The target is a MafI family immunity protein from Pseudomonas sp. M47T1, possibly just one domain of it.

Target sequence: MTVYDKIVLTFGRKFEGRLLPEILEGAMNYVGHGEARLAFEILCDHIAEHDVVITLAEYNEAIILAEEMGSNFEELPFVYIRKNLVVD

Starting nanobody (VHH), numbered sequentially along the chain: QVQLVESGGGLVQAGGSLRLSCAASGYTDSINAMGWFRQAPGKEREGVAAMILDDDFPLYADSVKGRFTISRDKGKNTVYLQMDSLKPEDTATYYCAAMDIDLGFGDYAHWGQGTQVTVSS

This is the structural model for those sequences.
């Protein structure tokens, strides 16, 4: 288990109750297959697709994770996620 | 070291306006968002407005939408909160806060000392 495995699982757990369990688990299962970056990227796609309301702190955590794991920032749906941010 | 300094608080009658300023100084290159929080005595601190600094994207709490405007000086780490149509329930200590991508792991890492806003009826 890499350092990012635990970080991505912890981040994903925040969305229990905001995403359907099967959708969330479907993304997070990739962590167990050594694909933490893919799990994170799929989770971001689901947050955007399902109009999940997230806090600015959660958004910024996602920005940091994308940079640290080397995700292609322009291919992530942050422009869509921003439309549903709340101040925390 | 980053320092946040708020100014512009005061006493105003309901329906009036105030403009808060927050200047960030020090090692600010990693600041990627700035925002305003408020706390009234006996209440939990709550977010009021924030700005994502890469493109000046504003966010507002529902309770202040249409009445408050966050803005910033272009090229500076100074944000403003224009507060119009003030109500007694806006009475609180207002804090500036900043997110720092090198610190705080996504959360606000730097806080000002606060400025008092009092709205009389």
């Amino acid at each position: 288990m890499t350092v990012y495995d635990k970080i991505v699982l912890t981040f994903g757990r925040k969305f229990e109750g905001r995403l359907l369990p099967e959708i969330l688990e479907g993304a997070m299962n990739y962590v167990g297959h050594g694909e933490a970056r893919l799990a994170f990227e799929i989770l971001c796609d689901h947050i955007a697709e399902h109009d999940v309301v997230i806090t600015l702190a959660e958004y910024n955590e996602a920005i940091i994770l994308a940079e640290e794991m080397g995700s292609n920032f322009e291919e992530l749906p942050f422009v869509y996620i921003r439309k549903n941010l709340v101040v925390d | 070291q980053v320092q946040l300094v708020e100014s512009g608080g005061g006493l105003v009658q309901a329906g009036g306006s105030l403009r808060l300023s927050c200047a960030a100084s020090g090692y600010t290159d990693s600041i990627n968002a700035m925002g305003w929080f408020r706390q009234a005595p006996g209440k939990e601190r709550e977010g009021v407005a924030a700005m994502i600094l890469d493109d000046d994207f504003p966010l507002y709490a529902d309770s202040v939408k249409g009445r408050f405007t966050i803005s910033r000086d272009k090229g500076k780490n100074t944000v403003y909160l224009q507060m119009d149509s003030l109500k007694p329930e806006d009475t609180a200590t207002y804090y500036c806060a900043a997110m720092d991508i090198d610190l705080g792991f996504g959360d606000y890492a730097h806080w000002g000392q606060g400025t008092q806003v009092t709205v009389s009826s």

All structures and binding effects here are model predictions, and experiments might show otherwise.

For predicted binding to the target, I52Y with I101M is very harmful. In CDR2, I52 rests against target L56, Y59 and R82; the bulkier tyrosine gives up R82 and hydrogen-bonds to N60. In CDR3, I101 grazes target I64 and E67, while methionine settles on I64. These contacts do not explain the loss, and the starting design remains the running best.

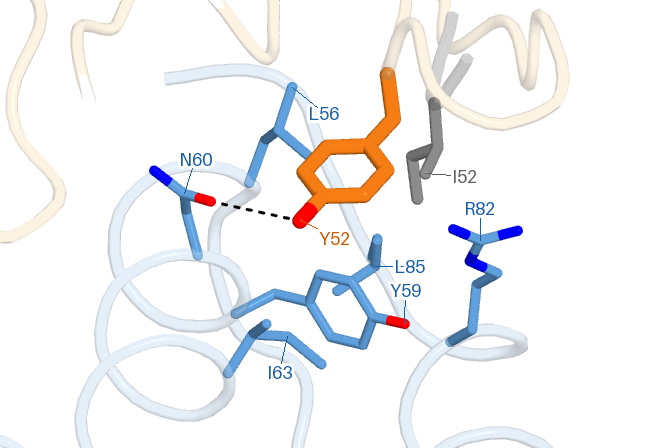
I52Y among target L56, Y59, N60 and R82, with the old side chain gray, the new one orange and target residues blue. Dashes in these pictures mark polar contacts in a single prediction; a bond that most other predictions lack is treated as absent in the text.

Consider D54E with I101H. Relative to the running best, predicted affinity is raised, and both edits carry forward. Lengthening the CDR2 acid costs its salt bridge to target R82. H101, however, lies against target E67 and hydrogen-bonds to it, which isoleucine's side chain cannot do. Binder F105 also gains target I7, and Y108 gains D88. The polar contact plausibly helps, though neither edit is tested alone.

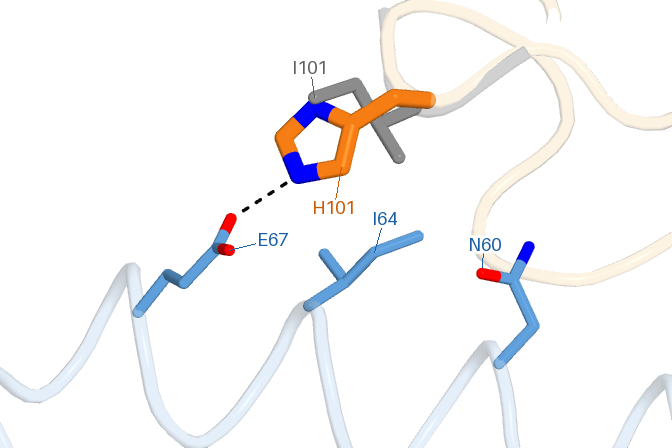
I101H with target N60, I64 and E67.

For the D55H and G106A mutant, predicted affinity falls sharply, and no reliable pose emerges. Histidine removes the CDR2 charge paired with target R82, while alanine adds a methyl where the CDR3 backbone hydrogen-bonds to target N60. Either could be responsible.

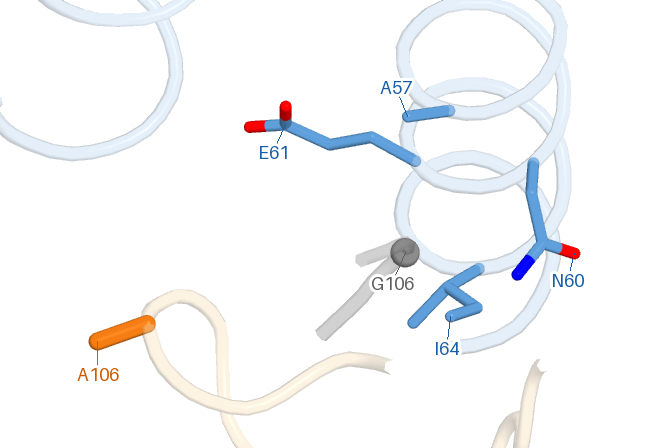
G106A, overlaid on the earlier pose, with target A57, N60, E61 and I64.

Logged A33M with D107G. Computed affinity: improved, making this the running best. In CDR1, A33 scarcely reaches target L56, whereas methionine's long, flexible side chain spreads across L56, Y59 and N60. CDR3 position 107 only brushes target A57 before and after, and binder F105 loses I7. Added coverage at 33 is a likely benefit, but removing the acid may also contribute.

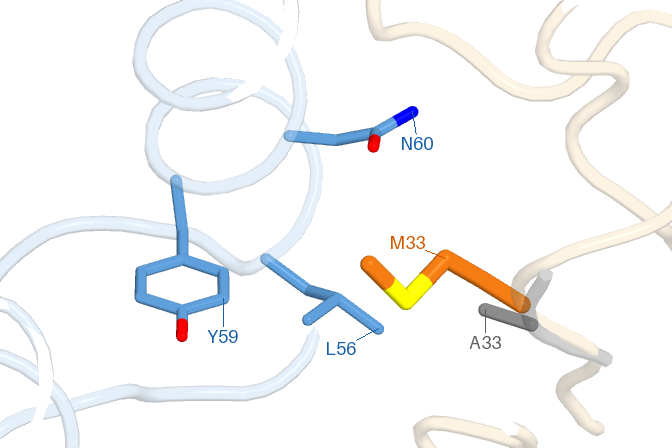
A33M with target L56, Y59 and N60.

For modelled binding, F57H with G106D is harmful. Histidine keeps the CDR2 ring against target R82. G106 sits lightly on target A57, N60, E61 and I64, but aspartate holds no stable contact. Binder F105 picks up I7, E61 and I64, while I52 loses R82. A side chain at 106 may displace the loop. Neither edit is kept.

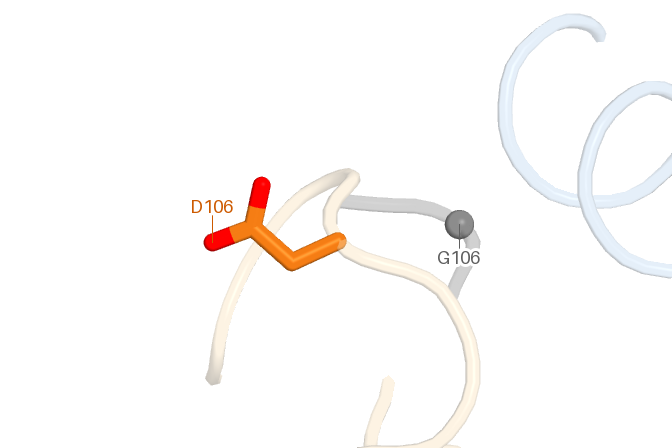
G106D, with the old binder overlaid on the new pose and no target residue near enough to draw.

Consider P58T. Predicted affinity is neither raised nor lowered to any clear degree. Neither residue at this CDR2 position makes lasting contact with the target, which probably explains the indifference. The running best keeps proline.

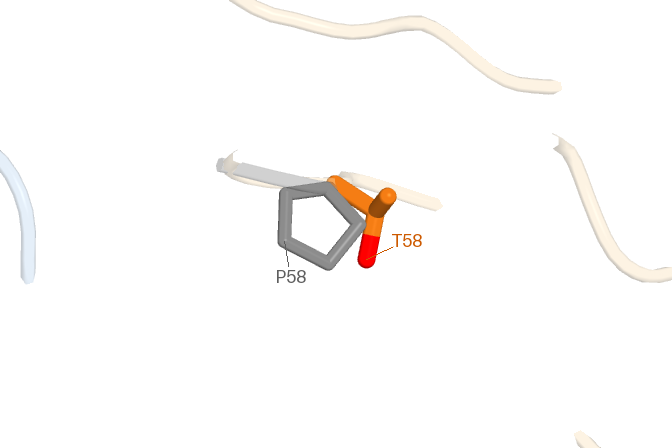
P58T, with no target residue near enough to draw.

For the A50L and G106N mutant, expected affinity falls steeply. In CDR2, A50 skims target L56 and V87, and leucine presses on L56. N106 loses glycine's light contacts. Binder F105 gains I64, but M33 loses N60, I52 loses L56 and framework F37 loses D88. Enlarging two small residues seems to unseat their neighbors.

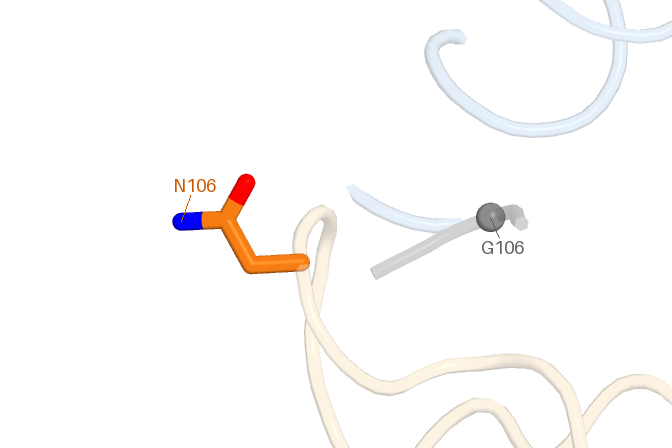
G106N, with the old binder overlaid on the new pose and no target residue near enough to draw.

Logged D55W with Y108N. Predicted affinity: greatly worsened, with no dependable pose. Tryptophan cannot reproduce the salt bridge to target R82, and asparagine removes the CDR3 ring that lies against target D88. The two effects cannot be separated.

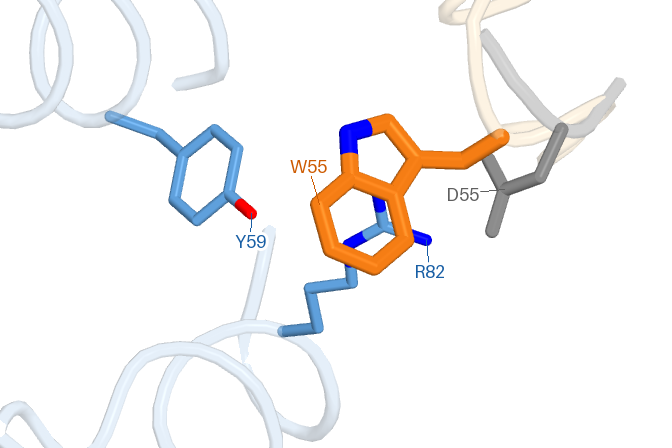
D55W, overlaid on the earlier pose, with target Y59 and R82.

For computed binding, M99Y with G106L is strongly harmful. In CDR3, M99 covers target L56, A57 and N60; the stiffer tyrosine keeps only the latter two. L106 finds no steady partner. Binder F105 gains E61, I64 and L65, but I52 loses L56, and both F37 and Y108 lose D88. Polar and nonpolar side chains at 106 have now all accompanied losses, suggesting a need for glycine's small size or backbone freedom.

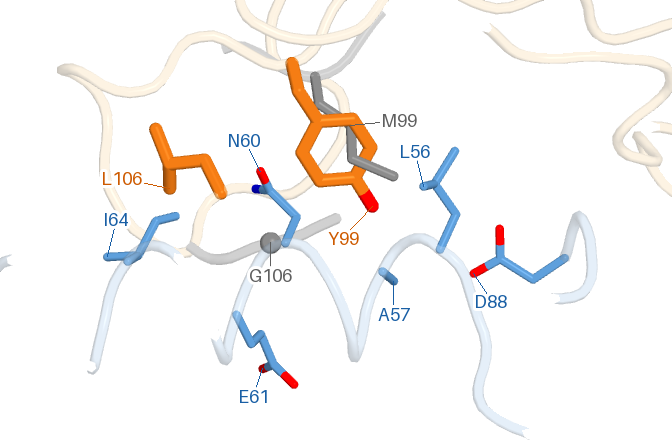
M99Y and G106L with target L56, A57, N60, E61, I64 and D88.

Consider L59Q with Y108L. Modelled affinity is much lower than for the running best, and the pose is uncertain. Binder L59, in CDR2, makes nonpolar contact with target L56 and L85, a setting that should suit a polar amide poorly. Leucine at 108 also removes the ring beside target D88.

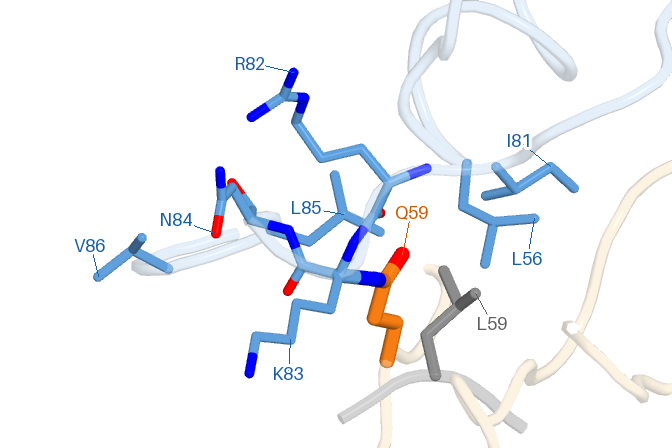
L59Q with target L56, R82, L85 and V86.

For the D55F and Y108M mutant, predicted affinity falls heavily, again without a trustworthy pose. Two nonpolar side chains replace the acid paired with target R82 and the tyrosine against target D88. Hydrophobic bulk appears to be a poor substitute at one or both of these charged sites.

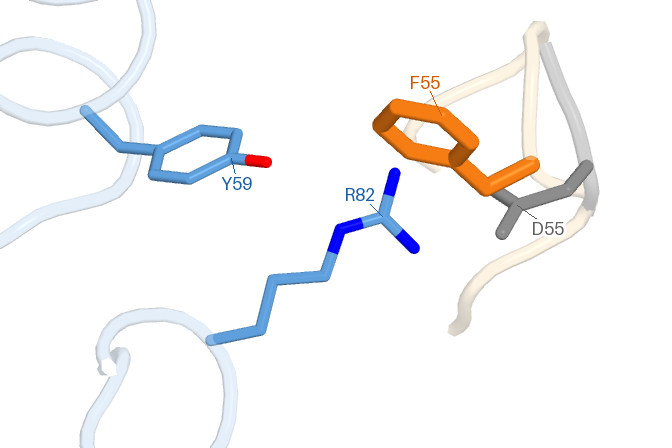
D55F, overlaid on the earlier pose, with target Y59 and R82.

Logged D55E with H101Y. Expected affinity: severely worsened, and the complex cannot be modelled with confidence. Glutamate preserves the charge that faces target R82 but extends it by one carbon. Tyrosine can still donate a hydrogen bond, but reaches farther than the histidine paired with target E67. Geometry may matter as much as chemical class at either site.

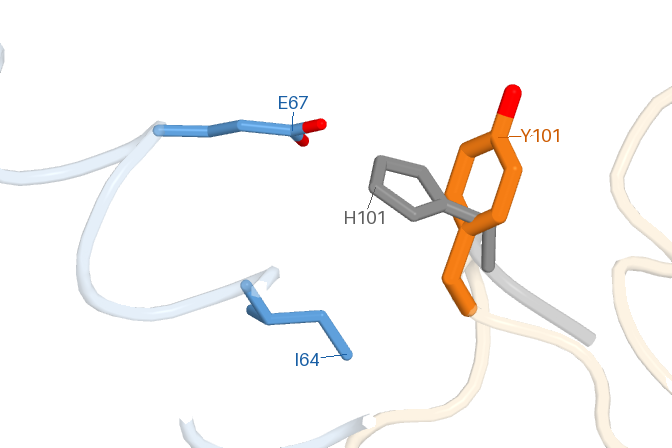
H101Y, overlaid on the earlier pose, with target I64 and E67.

For predicted binding, Y108F alone is very harmful. Without its hydroxyl, the ring leaves target D88 for L56. Binder F37 also loses D88, and M33 loses Y59 and N60, although H101 gains I64 and F105 gains I7 and E61. The hydroxyl probably helps seat the ring by the acidic end of the target chain, even though no hydrogen bond is seen. This could also bear on the earlier losses involving 108.

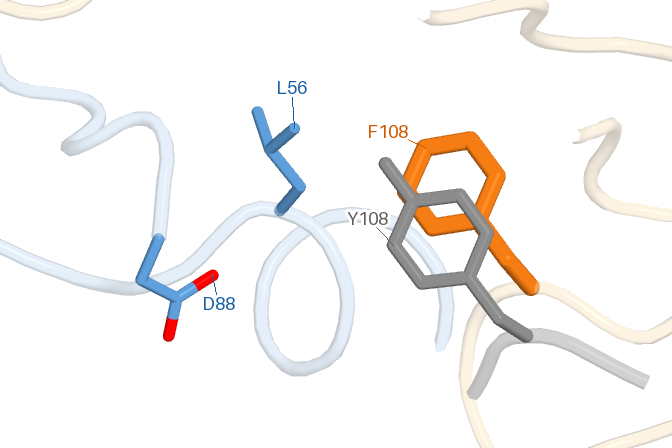
Y108F with target L56 and D88.

Consider L59A with F105I. Computed affinity is greatly lowered. Alanine gives up the packing on target L56 and only grazes L85 and V87. In CDR3, isoleucine lies on target E61 and I64, where F105 had just brushed N60 and I64. Binder I52 loses R82 and Y108 loses D88. Together with the glutamine mutant, this hints that 59 needs a sizable nonpolar side chain.

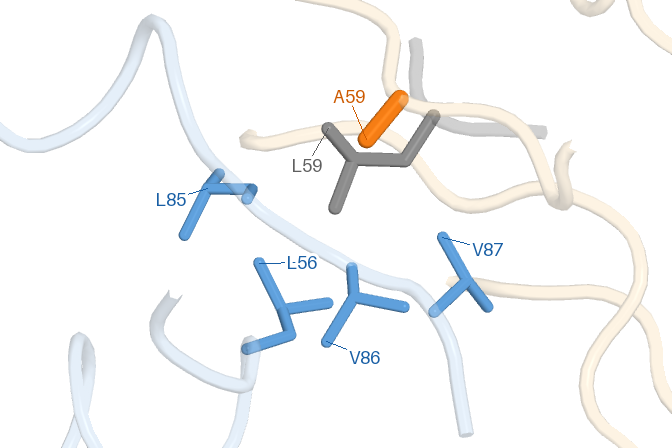
L59A with target L56, L85, V86 and V87.

For the F57Y mutant, predicted affinity stays roughly level. The ring still rests on target R82, and the hydroxyl adds a hydrogen bond to that residue's backbone. The bond may merely replace one to water. The running best retains F57.

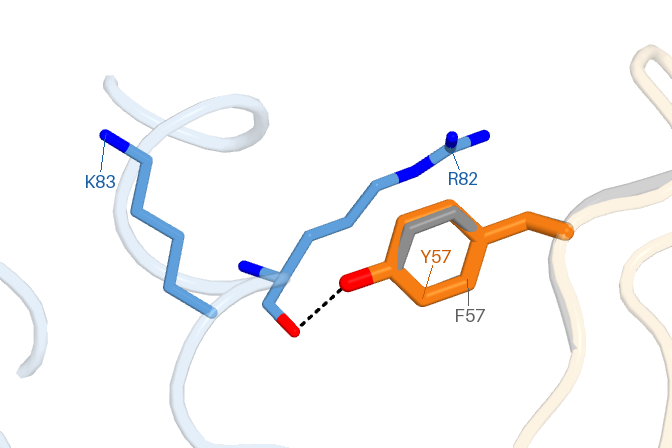
F57Y with target R82 and K83.

Logged M33K with G107F. Modelled affinity: far worse, with no credible pose. Lysine puts a charge where methionine covers target L56, Y59 and N60, and phenylalanine adds a large ring close to target A57. Burying the charge or crowding the loop could each account for this.

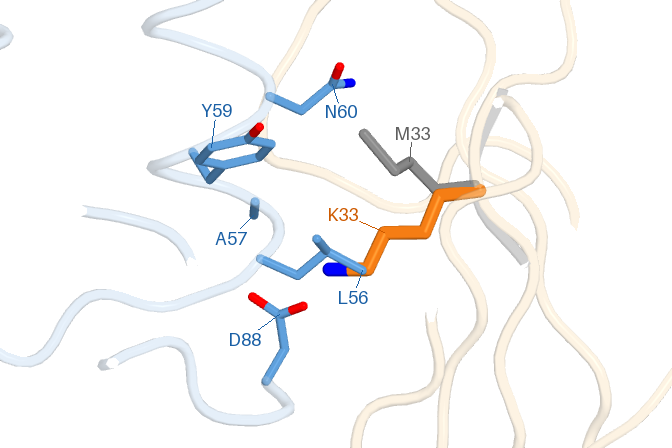
M33K, overlaid on the earlier pose, with target L56, A57, Y59, N60 and D88.

For expected binding, A50R with Y108I is very harmful, and the pose is unresolved. Arginine brings length and charge to the small space beside target L56 and V87, while isoleucine removes the tyrosine at target D88. Since even Y108F fares badly, the cost of arginine itself is unclear.

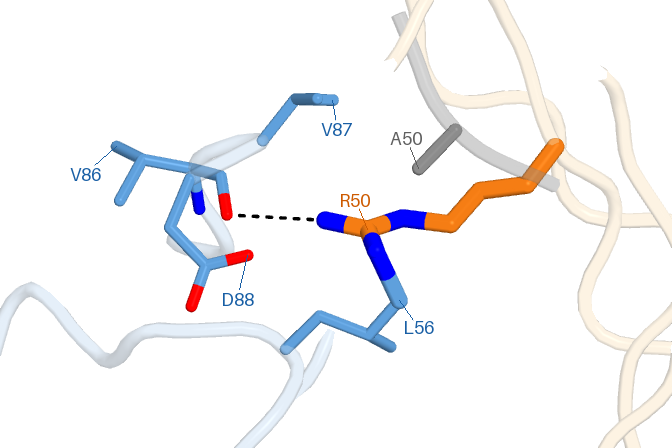
A50R with target L56, V86, V87 and D88.

Consider G104L. Relative to the running best, predicted affinity is raised, and the edit is kept. This CDR3 glycine only skims target I64, whereas leucine nestles among I7, E61, I64 and L65. Binder H101 gains I64 and F105 gains I7 and T10, while I52 loses R82. Leucine likely fills a mostly nonpolar helical patch and steadies the surrounding loop.

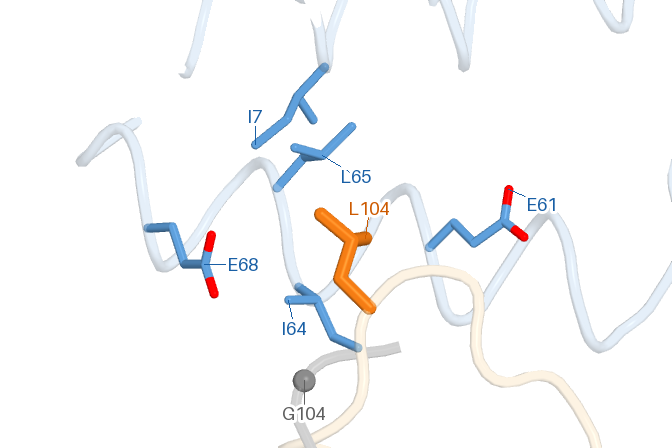
G104L with target I7, E61, I64, L65 and E68.

The overall best design carries A33M, D54E, I101H, G104L and D107G. It is predicted to bind far better than the start, with a confidently modelled interface.

Final sequence: QVQLVESGGGLVQAGGSLRLSCAASGYTDSINMMGWFRQAPGKEREGVAAMILEDDFPLYADSVKGRFTISRDKGKNTVYLQMDSLKPEDTATYYCAAMDHDLLFGGYAHWGQGTQVTVSS

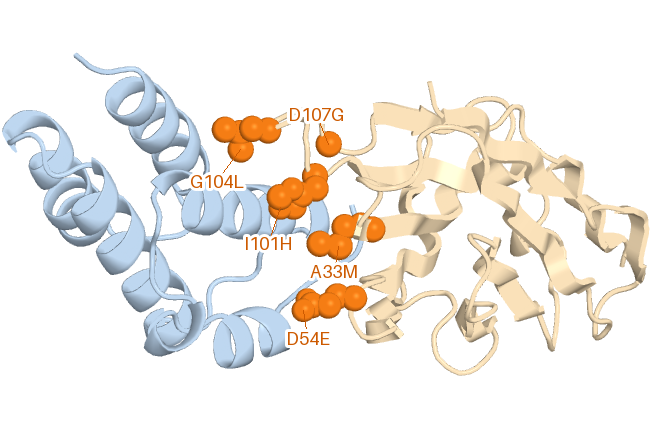
The final complex, with the target pale blue, the binder pale orange and side chains changed from the start as orange spheres.

The predictions favor nonpolar coverage of the target's helices. Binder M33, I52, L59 and M99 surround target L56, with M33 and I52 extending to Y59, L59 to L85, and M99 to A57. On the second patch, binder L104 covers target I7, E61, I64 and L65, while F105 lies along I7, T10, F11, K14 and E61. Leucine at 104 is the one gain isolated to a single edit.

Around these patches, the models favor specific partners for polar target residues: asparagine at binder 32 hydrogen-bonding to N60, histidine at 101 for E67, and aspartate at 55 with phenylalanine or tyrosine at 57 for R82. Target D88 is held by binder Y108, framework F37 and a backbone hydrogen bond from G47. Position 58 tolerates threonine, and the salt bridge from 54 appears dispensable.

The clearest thing to avoid, by these predictions, is losing tyrosine at 108, even to phenylalanine. Paired edits also argue, less firmly, against replacing D55 or G106, enlarging 50, 52 or 99, putting a charge at 33 or a large ring at 107, and making 59 small or polar.